Side-chain swaps in an antibody Fv against a GNAT family N-acetyltransferase

The target is a GNAT family N-acetyltransferase from a Bacteroidota bacterium: MLSKFQNEEAIANQIMDNYLYFLLRSSSNLGYLSVKAEDQHLFISKVYVKADARGRGYGKTLIEKAISVAKEHNLHSLRLTVYKYNLDTIAAYEKMGFIKNREVVADIGNGYVMDDYEMIHLLD

The starting Fv, with VH and VL each numbered sequentially: VH: EVQLVESGGGLVQPGGSLRLSCAASGFTVSRYAIHWVRQAPGKGLEWVGALYPGGATYYNSNLKSRFTISRDTSKNTVYLQMNSLRAEDTAVYYCARGLDTTSQSDLGYWGQGTLVTVSS VL: DIQMTQSPSSLSASVGDRVTITCRASESINIALSWYQQKPGKAPKLLIYNAKTLQSGVPSRFSGSGSGTDFTLTISSLQPEDFATYYCKQDYSTRSTFGQGTKVEIK

The two are predicted to dock like this:
Amino acid sequence: MLSKFQNEEAIANQIMDNYLYFLLRSSSNLGYLSVKAEDQHLFISKVYVKADARGRGYGKTLIEKAISVAKEHNLHSLRLTVYKYNLDTIAAYEKMGFIKNREVVADIGNGYVMDDYEMIHLLD
Amino acid sequence: EVQLVESGGGLVQPGGSLRLSCAASGFTVSRYAIHWVRQAPGKGLEWVGALYPGGATYYNSNLKSRFTISRDTSKNTVYLQMNSLRAEDTAVYYCARGLDTTSQSDLGYWGQGTLVTVSS
Amino acid sequence: DIQMTQSPSSLSASVGDRVTITCRASESINIALSWYQQKPGKAPKLLIYNAKTLQSGVPSRFSGSGSGTDFTLTISSLQPEDFATYYCKQDYSTRSTFGQGTKVEIK
Repeated sequence: MLSKFQNEEAIANQIMDNYLYFLLRSSSNLGYLSVKAEDQHLFISKVYVKADARGRGYGKTLIEKAISVAKEHNLHSLRLTVYKYNLDTIAAYEKMGFIKNREVVADIGNGYVMDDYEMIHLLD
Repeated sequence: EVQLVESGGGLVQPGGSLRLSCAASGFTVSRYAIHWVRQAPGKGLEWVGALYPGGATYYNSNLKSRFTISRDTSKNTVYLQMNSLRAEDTAVYYCARGLDTTSQSDLGYWGQGTLVTVSS
Repeated sequence: DIQMTQSPSSLSASVGDRVTITCRASESINIALSWYQQKPGKAPKLLIYNAKTLQSGVPSRFSGSGSGTDFTLTISSLQPEDFATYYCKQDYSTRSTFGQGTKVEIK
């Protein structure tokens, strides 16, 4: 199940823009992964785990799926962006093999930009 | 097909002004970072500045008071306004685009360049 | 601003030679480094980004390495079309900096 603010219209636009979605399920839907293959990397748009399912390793499971998809497409890295002050999320990705690389200027609308870090997981 | 075409170069007097254009096709210019890079005759590449998605601009520290980057999304075009030109601004000026919307500064696409000559 | 120093500024080599060009940053830039090739009268061409990732269509004789402050571009067996000037560029922050370039000439 997807959040209302990453709703049906936003997902439809990403599907038309060649994003792939993968659902994490057990007896119920626990989360999802959204990715796009670009040049030599797989861009990870979203890694979502339901609040009551967090802390059980499902985020790592979704990243392992992203690695599998990248290898199937002969891509050489995973790439994502994260708000630079979201220290817990940054630390979690670092434990999964991502490195914090450089600043990225993200458009968040109304003339404002978000200060993100690009994080990269090299696949070799 | 992604293309970038610079125009507006030419001969200009010291102290003058000139506006360069970078016409983009095959992509929506507002979704990508567009960079300006110059190269004086016989010299190396020099980063001039960039216009990022959302309209933020950043400049080479030595140039920012004289140069301004803007865009017109209805024409899918980015501009470099150059003021108070000096002889050392003589160069070929390139516009370039990042590889994709997330690789903003890995300059995978370049125009052919336009020559600006600042001379009396 | 972050300074990028390339070495050497020029070199002469023969077809088949292994060529190594280095780039040093004045402060850590992690892996935010790209390499460009430029032939006379032409726009630069991206070869490598993220320090070691080959751009699509770039021959495998090109490789990049390094992180932090010290980076290397290697051409394992120089070909006639590889005689050009090579530039590194950092983009660790929103303001990029090129190295001064390394001209590779035929011996």

All structures and binding effects here come from computed predictions, not laboratory measurements.

1. Would VH G54R make this binder worse or better at binding the target? Result: Worse, by prediction. In CDR-H2, glycine only grazes target D107, while arginine packs against it without forming a salt bridge. VL Q55 gains a hydrogen bond to target Q40, but VH Y52 and Q104 lose their contacts with target V105, which may outweigh the gains. The starting design remains the reference.

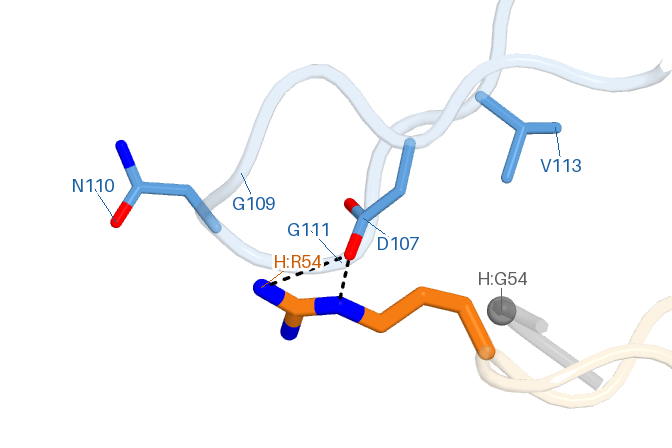
VH G54R near target D107 and V113, with the old side chain gray, the new one orange and target residues blue. In every panel, a dashed line is a polar contact in that particular model; the discussion ignores those that don't recur across predictions.

2. If VH Y58R and VL N30Q/D91E were made together, would the binder lose grip? Result: No, its predicted grip tightens. VH R58 packs on target V105 as tyrosine did. VL Q30 keeps its packing on target N101 but gives up hydrogen bonds to the target backbone, and VL E91 trades a salt bridge with target R102 for packing. The benefit may lie in CDR-H3, where VH T101, Q104 and S105 gain contacts with target K36, V104 and R102, respectively. No single swap can be credited, and all three enter the reference.

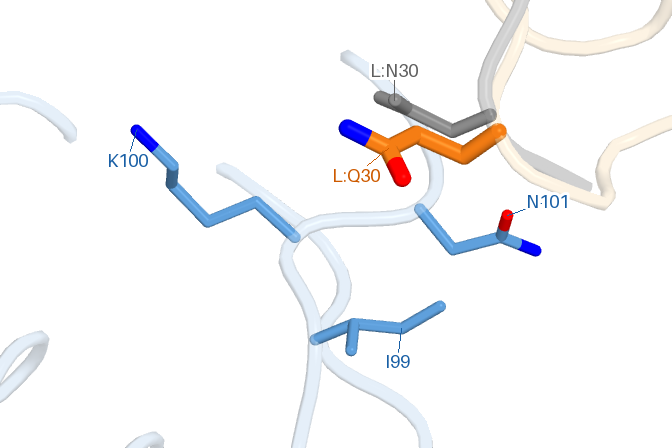
VL N30Q beside target I99, K100 and N101.

3. What does VH Y52F/S103E with VL N50Y do to binding? Result: It impairs predicted binding. VH F52 still packs on target V105, and VL Y50 spreads over target R79, R102, E118 and I120. VH E103, however, replaces serine's hydrogen bond to target R79 with one to H41 and brings negative charge close to target E38. That repulsion may contribute, as may the lost salt bridge between VH R31 and target D17. The reference stands.

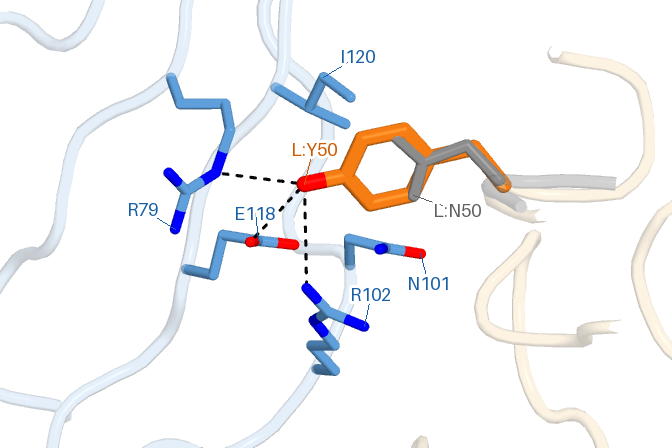
VL N50Y among target R79, N101, R102, E118 and I120.

4. Would VH D106E alone make binding worse or better? Result: Neither, as modelled. In CDR-H3, aspartate pairs with target R102, while the longer glutamate reaches both R79 and R102. Meanwhile VH T102 loses its hydrogen bonds to target R79, and VH D100 its bond to H41, so gains and losses may cancel. The swap is set aside.

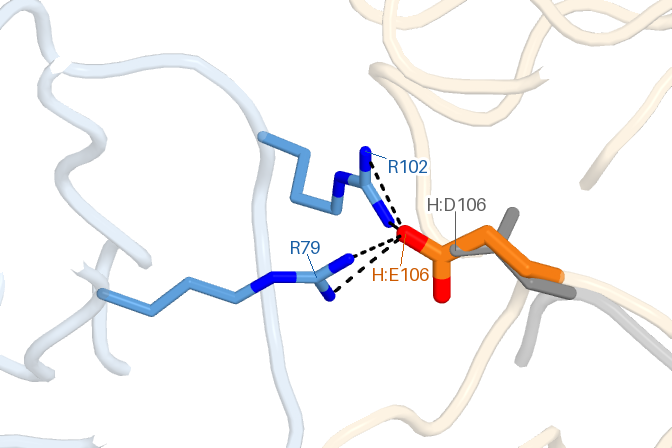
VH D106E with target R79 and R102.

5. Would pairing VH D106E with VL S93K loosen the grip? Result: No, the grip is expected to tighten. VH E106 again bridges both target arginines, though it lies near the like-charged target E118. In CDR-L3, serine hardly reaches target E103, whereas lysine packs against it and forms a salt bridge. Since VH D106E alone made little difference, the lysine probably supplies the gain. Both swaps join the reference.

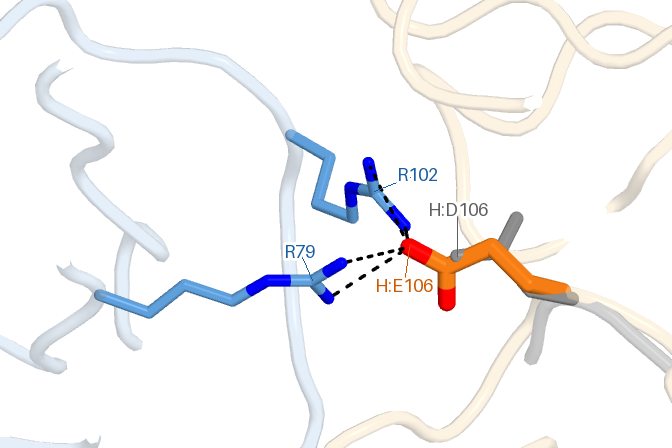
VH D106E, as modelled in this variant, facing target R79 and R102.

6. How does VH R58V with VL T94H affect binding? Result: Predicted binding is essentially unchanged. The short valine at VH 58 nearly loses touch with target V105, while histidine at VL 94 extends threonine's packing from target E103 to V104 and V105. One loop plausibly covers what the other vacates. Neither swap is kept.

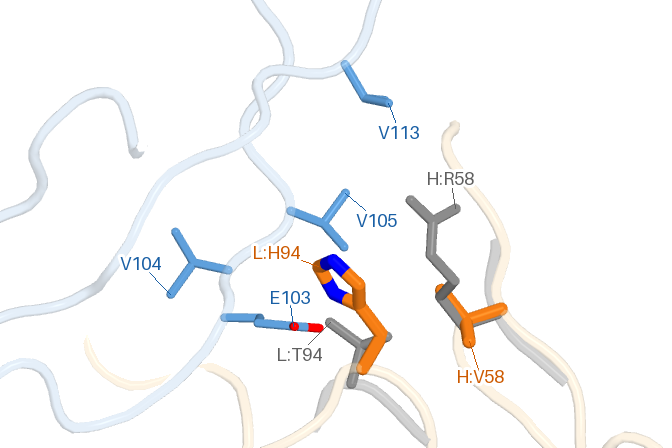
VL T94H and VH R58V around target E103, V104, V105 and V113.

7. Would VH A56W/E106W make a worse binder or a better one? Result: Far worse, by prediction. VH A56 only brushes target V105 and D107, while VH E106 holds two salt bridges. The variant yields no reliable bound structure, so its contacts are unknown. Losing the acid beside two arginines is a plausible cause, as is crowding by either tryptophan. The reference stays.

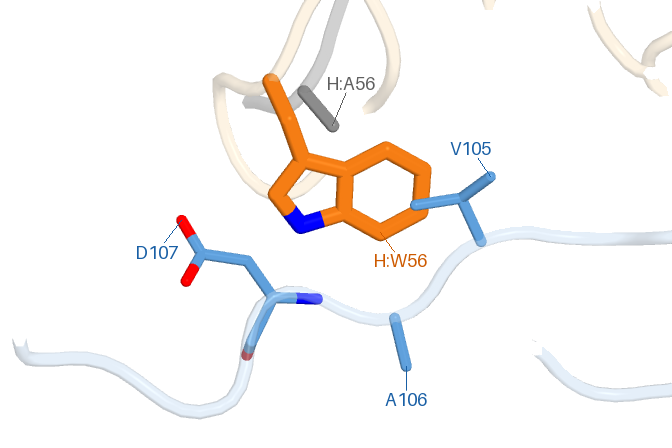
VH A56W near target V105, A106 and D107.

8. Would VH T102N with VL Y92Q cost the binder its grip? Result: No, the computed grip stays about the same. Asparagine at VH 102 loses threonine's hydrogen bonds to target E38 and H41 but still packs on F43. Glutamine at VL 92 loses tyrosine's packing on target N101, yet keeps the packing on R102 and the backbone-to-backbone hydrogen bond with E103. The surviving contacts may be the ones that matter more. The reference is unchanged.

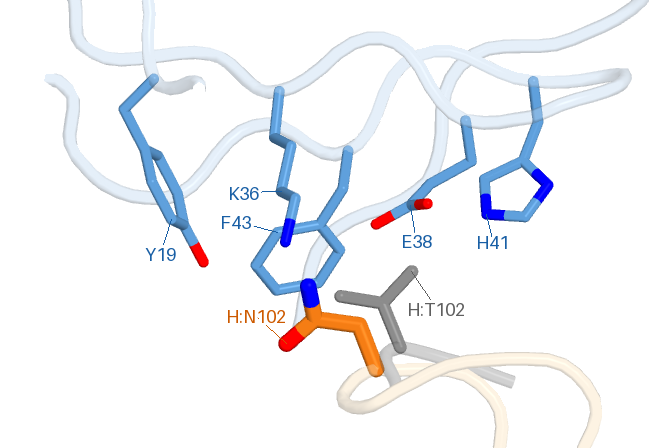
VH T102N among target Y19, K36, E38, H41 and F43.

9. What does VL I29V do to binding? Result: It leaves modelled binding much as it was. Both side chains at this CDR-L1 position make only glancing contact with target N101, so removing one carbon probably changes little. Isoleucine stays.

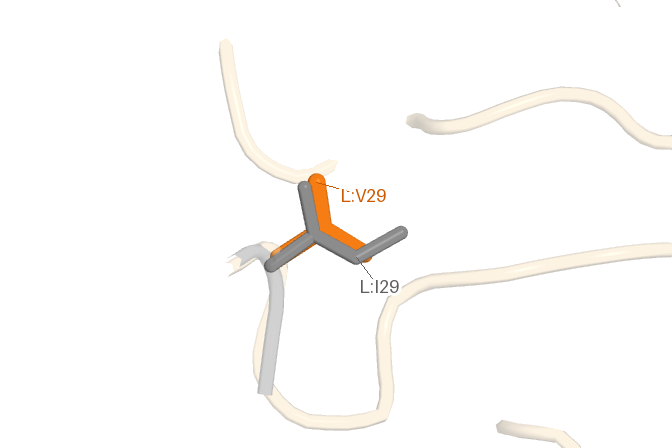
VL I29V, with no target residue close enough to draw.

10. Would VH D100N/E106K with VL Y49H make binding worse or better? Result: Much worse, in the prediction. In the reference, VH D100 sits against the like-charged target E38, and the framework residue VL Y49 hydrogen-bonds to target Q40. No dependable pose emerges for the variant. Lysine at VH 106 would face target R79 and R102 with their own charge, making it the likeliest culprit, though the swaps cannot be separated. None is kept.

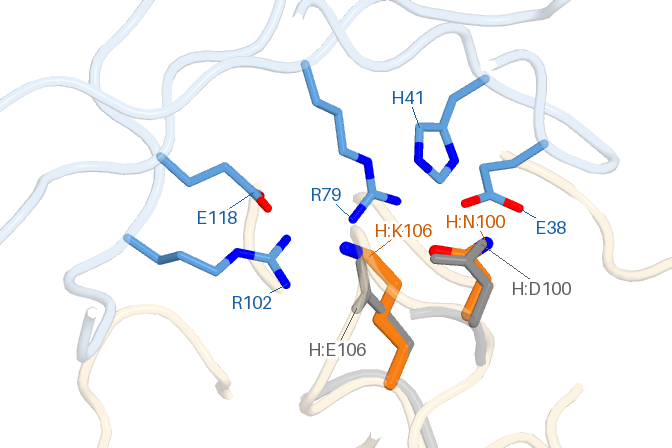
VH E106K and D100N near target E38, H41, R79, R102 and E118, with the variant laid onto the reference pose.

11. If VH G98S were made, would the grip loosen? Result: No, it is predicted to tighten. Neither glycine nor serine at this CDR-H3 position makes steady contact with the target. Yet new packing appears elsewhere: VH T102 on target E38, VH Q104 on V104 and VL A32 on R102. Serine is less flexible than glycine and may steady the loop, although the contacts do not establish this. The variant becomes the reference.

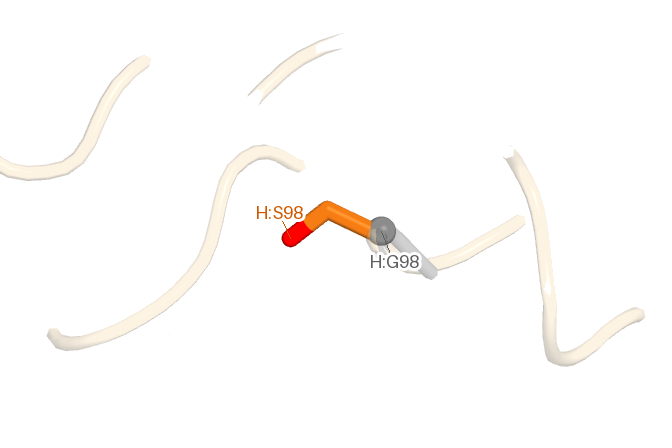
VH G98S, with no target residue near enough to be shown.

12. What effect does VL I29T have on binding? Result: Computed binding hardly changes. Threonine, like isoleucine, only skims target N101. Elsewhere VL T94 gains packing on target V105, and VH R58 loses a salt bridge with target D115. Position 29 seems tolerant of modest changes, polar or not. The swap is not adopted.

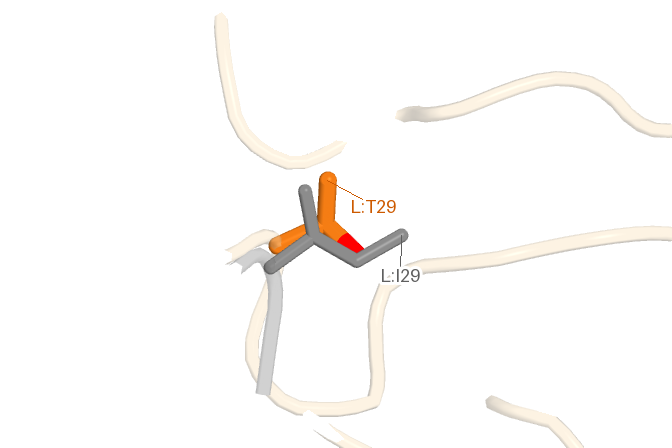
VL I29T, with no target residue within drawing range.

13. Would VL A32L make the binder worse or better? Result: Far worse, as modelled. In CDR-L1, alanine packs against target N101 and R102 while its backbone hydrogen-bonds to N101. With leucine, no trustworthy complex is obtained. This close fit probably leaves no room for a larger, branched side chain. Alanine stays.

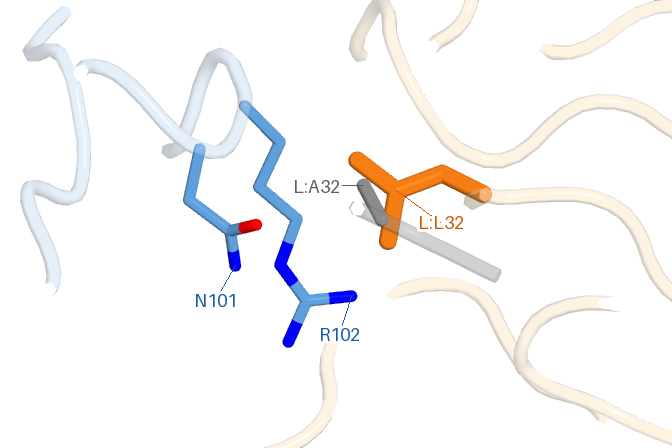
VL A32L against target N101 and R102.

14. Would VH T102A with VL I31V weaken the grip? Result: Yes, the predicted grip loosens sharply. VH A102 keeps its packing on target F43 but loses threonine's contacts with E38 and H41. VL V31 still packs on target I99 and I120 but no longer reaches L122. The salt bridge from VH R58 to target D115 also goes. Variant 8 lost the same VH 102 hydrogen bonds at little cost, so reduced packing may matter more, though neither swap is isolated. The reference holds.

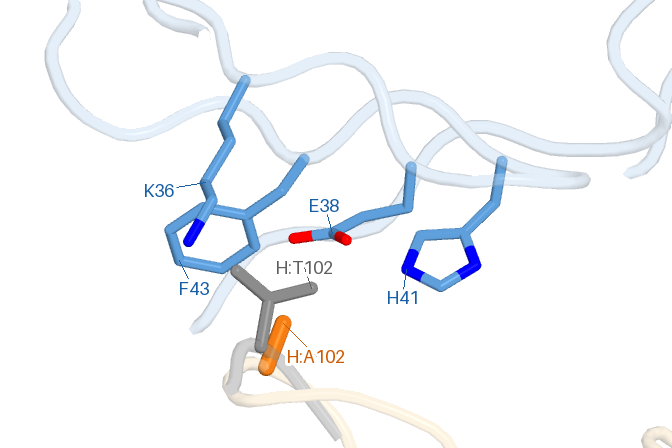
VH T102A among target K36, E38, H41 and F43.

15. What does VH R31Q do to binding? Result: Expected binding stays about level. In CDR-H1, arginine forms a salt bridge with target D17 but also sits near the positive target K36. Glutamine makes no steady contact, so attraction and repulsion may vanish together. Arginine is retained.

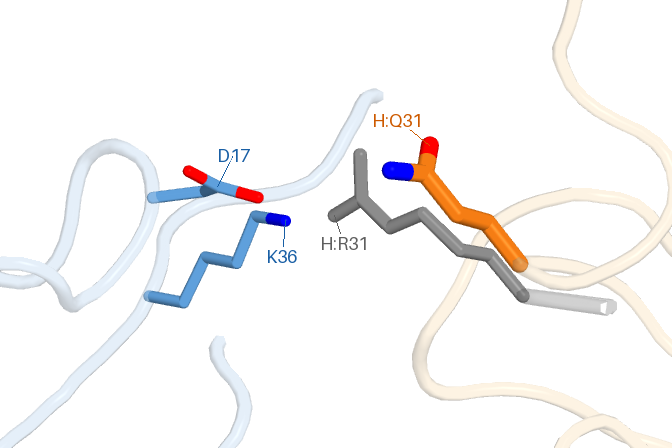
VH R31Q near target D17 and K36.

The best design is variant 11, which carries VH Y58R/G98S/D106E and VL N30Q/D91E/S93K and is predicted to bind far better than the start, with a confidently modelled interface: VH: EVQLVESGGGLVQPGGSLRLSCAASGFTVSRYAIHWVRQAPGKGLEWVGALYPGGATRYNSNLKSRFTISRDTSKNTVYLQMNSLRAEDTAVYYCARSLDTTSQSELGYWGQGTLVTVSS VL: DIQMTQSPSSLSASVGDRVTITCRASESIQIALSWYQQKPGKAPKLLIYNAKTLQSGVPSRFSGSGSGTDFTLTISSLQPEDFATYYCKQEYKTRSTFGQGTKVEIK

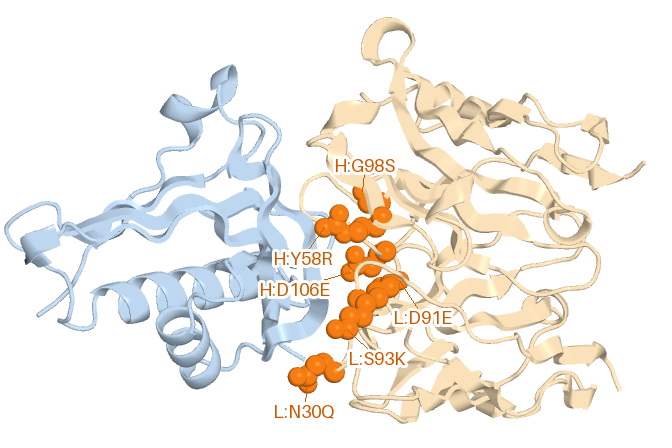
The final complex, with the target pale blue, the binder pale orange and side chains that differ from the start as orange spheres.

What does this target want from a binder? The predictions favor matching the charges along its strands: an acid at VH 106 for target R79 and R102, glutamate at VL 91 for R102, and lysine at VL 93 for E103. They favor close packing, with a small alanine at VL 32 against target N101 and R102, and isoleucine at VL 31 across I99, I120 and L122. Backbone hydrogen bonds from VL 31, 32 and 92 and contacts from VH Y52, R58 and Q104 line the target stretch from N101 to V105. In CDR-H3, the predictions favor serine at VH 98 and threonine or asparagine at VH 102, over target F43. VL 29 and VH 31 tolerate the swaps tried.

The predictions argue against leucine at VL 32 and arginine at VH 54. With less certainty, because these swaps came in groups, they also argue against bulk or positive charge at VH 106, an acid at VH 103 near target E38, and trimming VH 102 and VL 31 together.